# Changing a minibinder against a Flavobacteriaceae lipocalin-like protein

Target, a lipocalin-like domain-containing protein from Flavobacteriaceae (possibly one domain of it): MKNTFLIIFIFGFLCCYAQKKSELIIGTWKYEKGIDLRTLEEKMSDENKEPLIIESDEKSDTFLTFNKEYIYYNKKEFGQWKIIKDSLLVYRKISKDKEHLDKKIRDEYLKDEFLVLKKDGIYLSKPYYLKIKKLVKETLEFGNEKRYSIYKRFK

Starting binder, 93 residues: MKPKSVLSEVQLEKLKFKLEFAAFQYDLGILADLSKKERIKELLQAADDGDGKIKFRYDSDNAEVDAKLIGDTLTLEIFEKNGKVRIAFVKLD

The site is largely made of strands, where the target's Leu64, Ile71, Tyr73, Phe78, Val90 and Phe142 form a hydrophobic patch, with Arg92 and Arg147 nearby. The binder lays its first helix here, while its fourth strand pairs with the target's Leu52 and Ile54.

All structures and binding effects here are predictions from modelled interfaces, not measurements. Each round changes the incumbent, the best binder so far.

## Round 1: p.Ala23Leu and p.Ile87Phe

Against the incumbent, p.Ala23Leu with p.Ile87Phe is predicted to bind worse. The binder's Ala23 backbone hydrogen-bonds to the target's Tyr73, and its Ile87 pairs with and packs against the target's Ile54. With both enlarged, no reliable pose emerges. Crowding is plausible, but either change could be responsible.

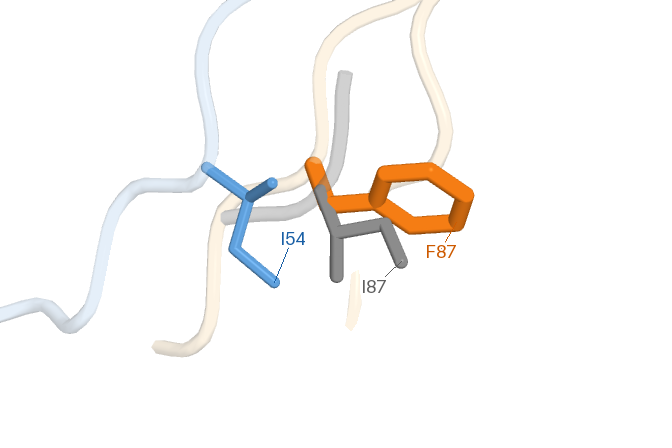
The p.Ile87Phe change beside the target's Ile54, with the old side chain gray, the new one orange and target residues blue. The close-ups each come from a single predicted structure, whose polar contacts are dashed; only those that persist from model to model count as bonds in the text.

## Round 2: p.Phe21Met

In this model, p.Phe21Met appears to weaken binding. The binder's Phe21, on the first helix, rests against the target's Phe78, Val90 and Tyr128. The variant cannot be placed confidently, suggesting that flexible methionine is a poor substitute for a flat, rigid ring here.

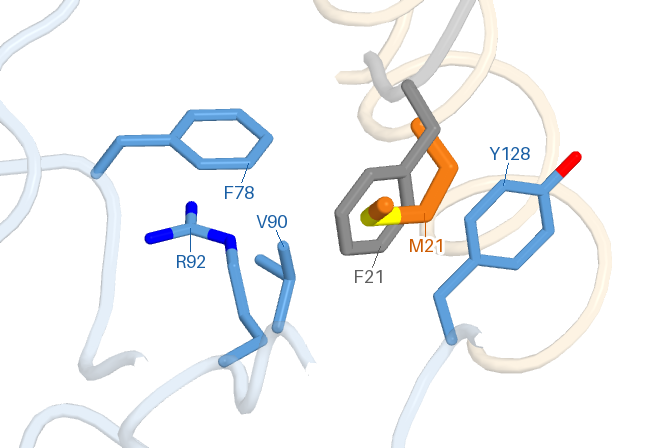
The p.Phe21Met change among the target's Phe78, Val90, Arg92 and Tyr128.

## Round 3: p.Asp27Ser

The p.Asp27Ser change leaves predicted affinity about the same. In the loop after the binder's first helix, serine keeps aspartate's packing against the target's Tyr31 and Thr62 but loses its hydrogen bonds to Ser60 and Thr62. Those bonds seem dispensable, and the incumbent stays.

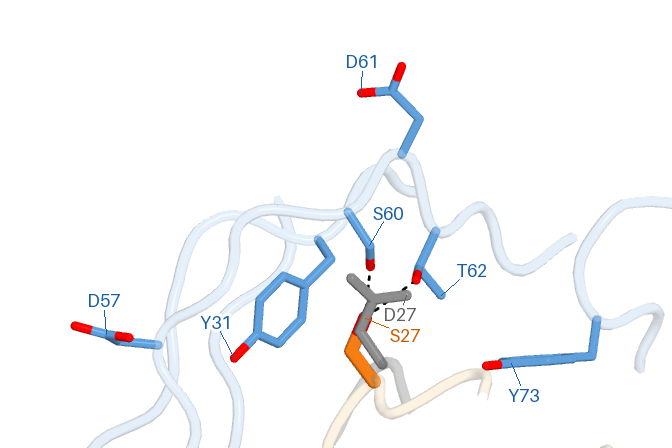
The p.Asp27Ser change near the target's Tyr31, Ser60 and Thr62.

## Round 4: p.Val10Lys and p.Lys14Tyr

For p.Val10Lys with p.Lys14Tyr, the model expects binding to fall. On the binder's first helix, Val10 packs against the target's Glu108 and Tyr109, while Lys14 lies on the target's Phe114 and forms a salt bridge with Asp112. Tyrosine cannot keep that bridge, but without a dependable pose or separate variants, the cause stays open.

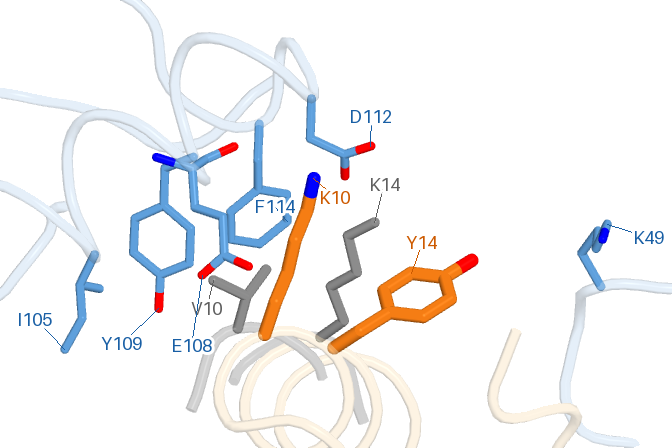
The p.Val10Lys and p.Lys14Tyr changes, laid onto the earlier pose, near the target's Glu108, Tyr109, Asp112 and Phe114.

## Round 5: p.Gln25Asp

Predicted binding improves with p.Gln25Asp. At the end of the binder's first helix, glutamine offered only a backbone hydrogen bond to the target's Ser149. Aspartate instead packs against and hydrogen-bonds to the target's Tyr128, and meets Arg147 through a salt bridge and a backbone hydrogen bond. Charge pairing probably helps, and this becomes the incumbent.

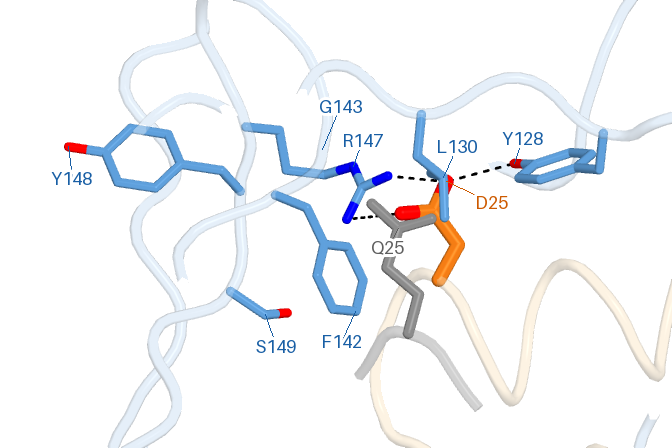
The p.Gln25Asp change with the target's Tyr128, Arg147 and Ser149.

## Round 6: p.Asp27Ser

In this model, p.Asp27Ser now appears to make binding far stronger. Aspartate hydrogen-bonded to the target's Ser60, Thr62 and Tyr73. Serine keeps the packing on the target's Tyr31 and Thr62, makes a backbone hydrogen bond to Ser60, and gains a hydrogen bond to Tyr151.

The difference from round 3 is the binder's Asp25, so perhaps removing a neighbouring negative charge lets this turn settle. Ser27 is carried forward.

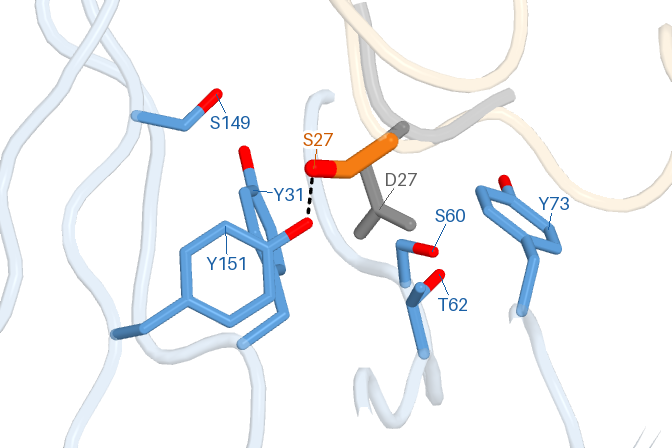
The p.Asp27Ser change with the target's Tyr31, Ser60, Thr62 and Tyr151.

## Round 7: p.Leu19Ile

The p.Leu19Ile change is predicted to render the binder far less potent. Its Leu19 has no persistent target contact, so the interface does not explain why the variant lacks a convincing pose. Isoleucine branches near the backbone and may disturb the first helix or its internal packing.

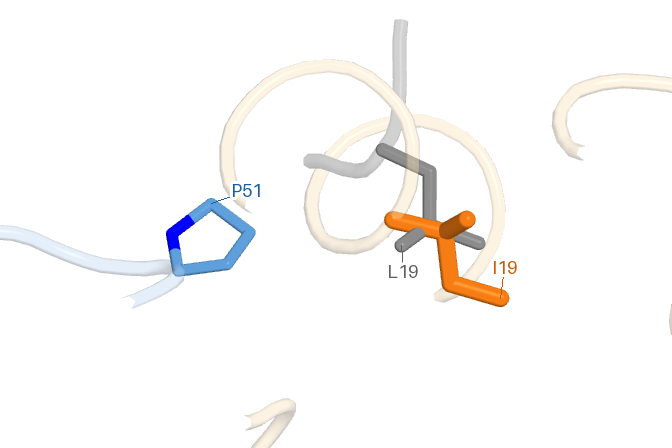
The p.Leu19Ile change, laid onto the earlier pose, near the target's Pro51.

## Round 8: p.Glu20Leu

For p.Glu20Leu, the model expects binding to fall sharply. The binder's Glu20, on the first helix, leans on the target's Phe78 and forms a salt bridge with Arg92. Leucine could supply packing but not charge, which may be why no trustworthy pose appears.

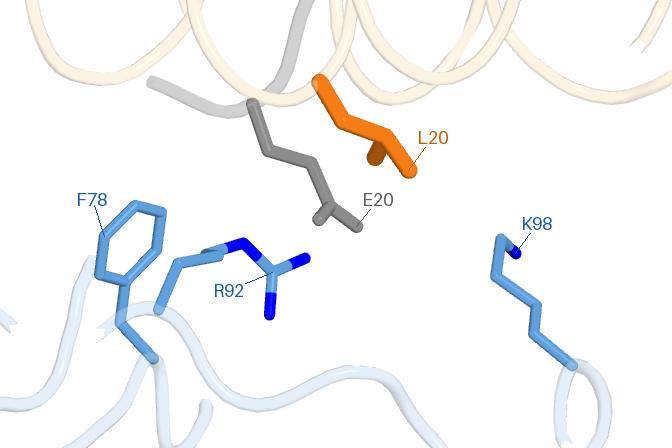
The p.Glu20Leu change near the target's Phe78, Arg92 and Lys98.

## Round 9: p.Phe89Lys

Against the incumbent, p.Phe89Lys is predicted to bind better. On the binder's fourth strand, lysine preserves the backbone pairing with the target's Leu52 but gives up phenylalanine's packing on Leu52 and Ile54. These contacts do not explain the gain, though a positive charge may suit the target's nearby Asp46. Lys89 is kept.

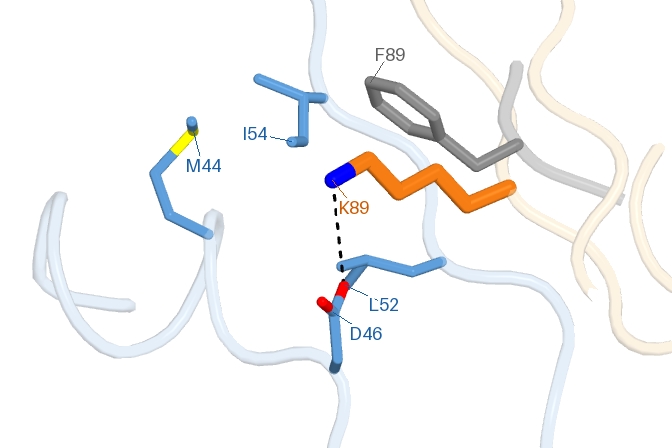
The p.Phe89Lys change beside the target's Met44, Asp46, Leu52 and Ile54.

## Round 10: p.Ala23Val

In this model, p.Ala23Val appears to leave binding far weaker. The binder's Ala23 backbone hydrogen-bonds to the target's Tyr73, whereas the valine variant has no reliable placement. So close an approach may leave little room for a larger side chain.

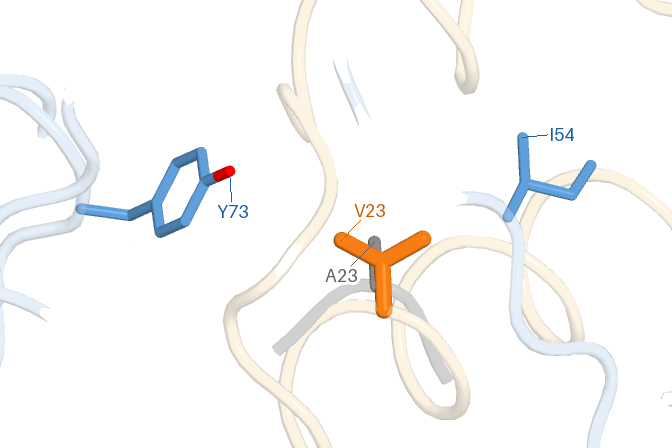
The p.Ala23Val change near the target's Ile54 and Tyr73.

## Round 11: p.Phe17Glu and p.Ala23Ile

Together, p.Phe17Glu and p.Ala23Ile make predicted potency much lower. The binder's Phe17, on the first helix, nestles among the target's Arg92, Ile94, Phe114, Leu115 and Ser125. Glutamate would put charge into largely nonpolar surroundings, while isoleucine adds bulk near the target's Tyr73. The pose becomes uncertain, and the effects cannot be separated here.

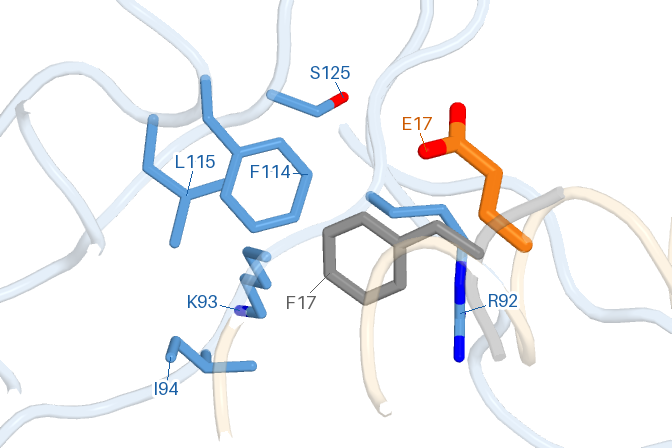
The p.Phe17Glu change, laid onto the earlier pose, among the target's Arg92, Ile94, Phe114 and Leu115.

## Round 12: p.Ala23Ile

For p.Ala23Ile alone, the model expects a steep fall in binding. No credible pose remains to preserve the backbone bond to the target's Tyr73. This change suffices for a large loss, leaving the cost of p.Phe17Glu unknown. Every larger residue tried at binder position 23 has come with a loss, consistent with a tight fit.

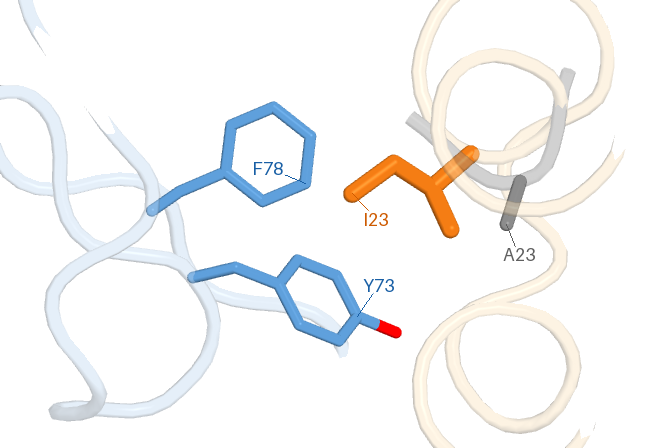
The p.Ala23Ile change beside the target's Tyr73 and Phe78.

## Round 13: p.Asn82Met and p.Ile87Thr

Predicted binding is far worse with p.Asn82Met and p.Ile87Thr. The binder adopts a different pose. Its loop position 82, previously without steady contact, now puts methionine against the target's Leu64 and Phe78, while Thr87 loses isoleucine's backbone pairing with the target's Ile54. The new packing thus belongs to a rearranged interface, and neither change can be singled out.

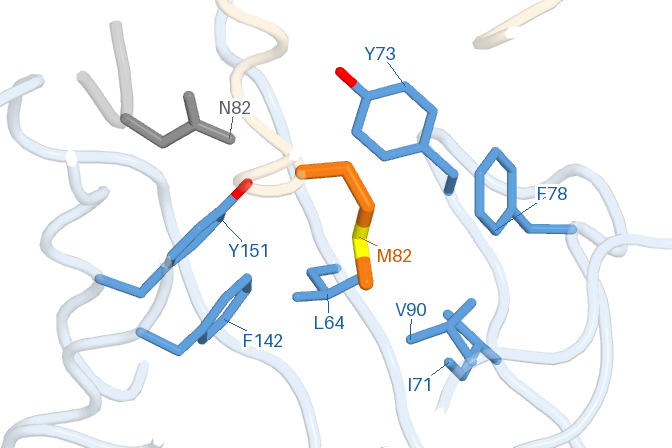
The p.Asn82Met change, with the old binder laid onto the new pose, near the target's Leu64 and Phe78.

## Round 14: p.Lys18His

In this model, p.Lys18His appears to weaken binding greatly. The binder's Lys18 only grazes the target's Pro51, yet the variant cannot be confidently positioned. The contacts offer little explanation; histidine may simply support the first helix less well.

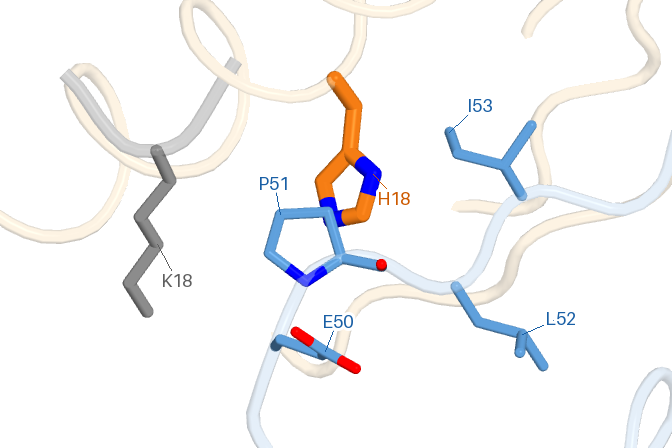
The p.Lys18His change, laid onto the earlier pose, near the target's Glu50 and Pro51.

## Round 15: p.Glu20Leu

With Lys89 now in the binder, p.Glu20Leu again renders it far less potent in the prediction. Replacing the glutamate that packs on the target's Phe78 and pairs with Arg92 leaves no dependable pose, strengthening the case for an acid here.

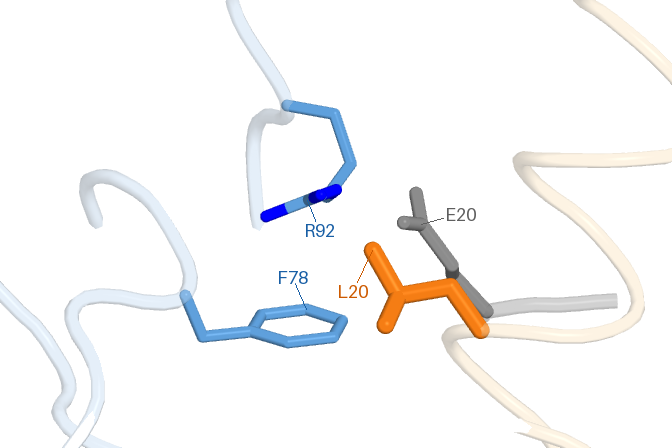
The p.Glu20Leu change, laid onto the earlier pose, beside the target's Phe78 and Arg92.

## Round 16: p.Ala32Met and p.Arg86His

For p.Ala32Met with p.Arg86His, the model expects binding to rise. On the binder's second helix, Ala32 merely brushed the target's Tyr73, whereas methionine packs against both Tyr73 and Phe78. On the fourth strand, His86 stays against the target's Glu55 but loses arginine's salt bridges to Glu55 and Glu58. Added hydrophobic packing could explain the gain, but neither change is isolated. Both are carried forward.

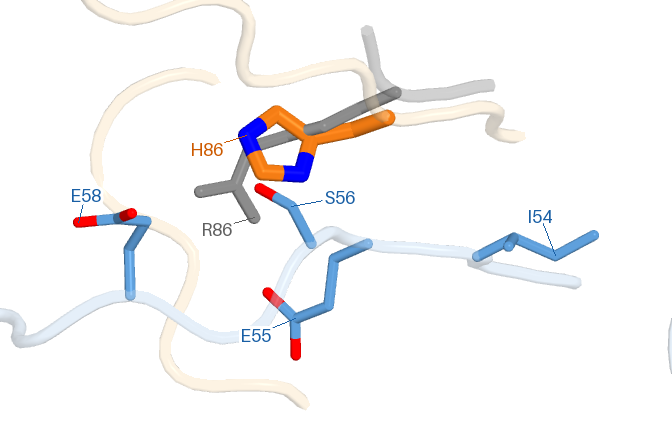
The p.Arg86His change near the target's Glu55 and Glu58.

## Round 17: p.Lys89Gln

Against the incumbent, p.Lys89Gln is predicted to bind far worse. In the incumbent, the binder's Lys89 forms a salt bridge with the target's Asp46. Glutamine makes no lasting contact, and the pose shifts, drawing the binder's Val10, Glu13 and Lys14 off the target's Phe114. Lysine's advantage over both phenylalanine and glutamine suggests that its charge matters.

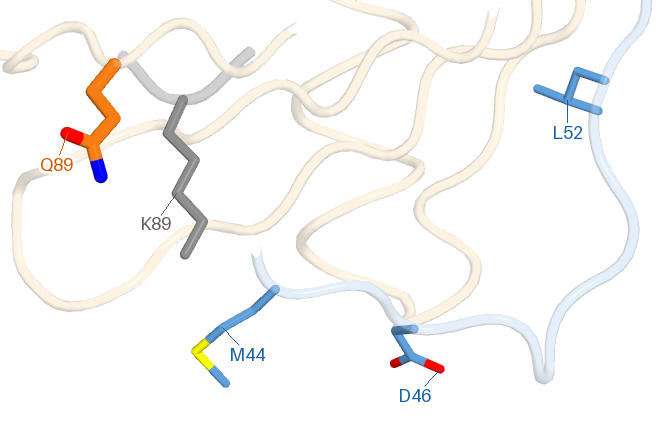
The p.Lys89Gln change beside the target's Met44, Asp46 and Leu52.

## What this target wants

The best design comes from round 16 and carries p.Gln25Asp, p.Asp27Ser, p.Ala32Met, p.Arg86His and p.Phe89Lys. Its interface is confidently modelled, and its predicted binding is far better than the starting binder's.

Final binder: MKPKSVLSEVQLEKLKFKLEFAAFDYSLGILMDLSKKERIKELLQAADDGDGKIKFRYDSDNAEVDAKLIGDTLTLEIFEKNGKVHIAKVKLD

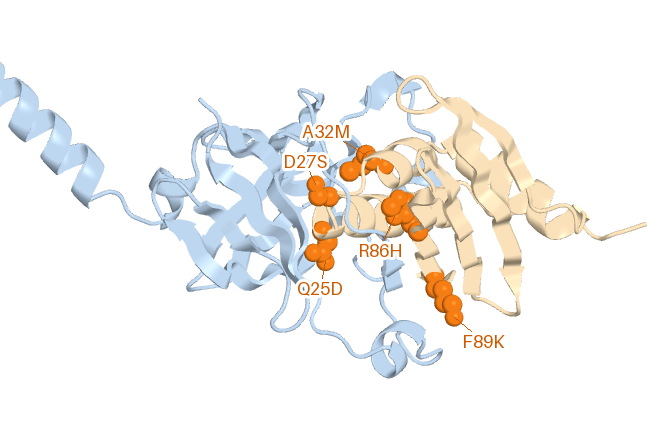
The final complex, with the target pale blue, the binder pale orange and side chains that differ from the start as orange spheres.

The predictions favor an aromatic face at binder positions 17, 21 and 24, covering the target's hydrophobic surface, although only Phe21 is tested alone and Phe24 is never varied. Around it they favor complementary charges: the binder's Glu20 for the target's Arg92, Asp25 for Arg147, and Lys89 for Asp46. With Asp25 present, small, neutral serine suits binder position 27. The binder's Met32, against the target's Tyr73 and Phe78, is favored as a pair with His86.

The predictions argue against enlarging the binder's Ala23, trading its Phe21 for methionine, or neutralizing its Glu20 or Lys89. They also favor keeping its Lys18 and Leu19, where little direct contact does not mean freedom to substitute.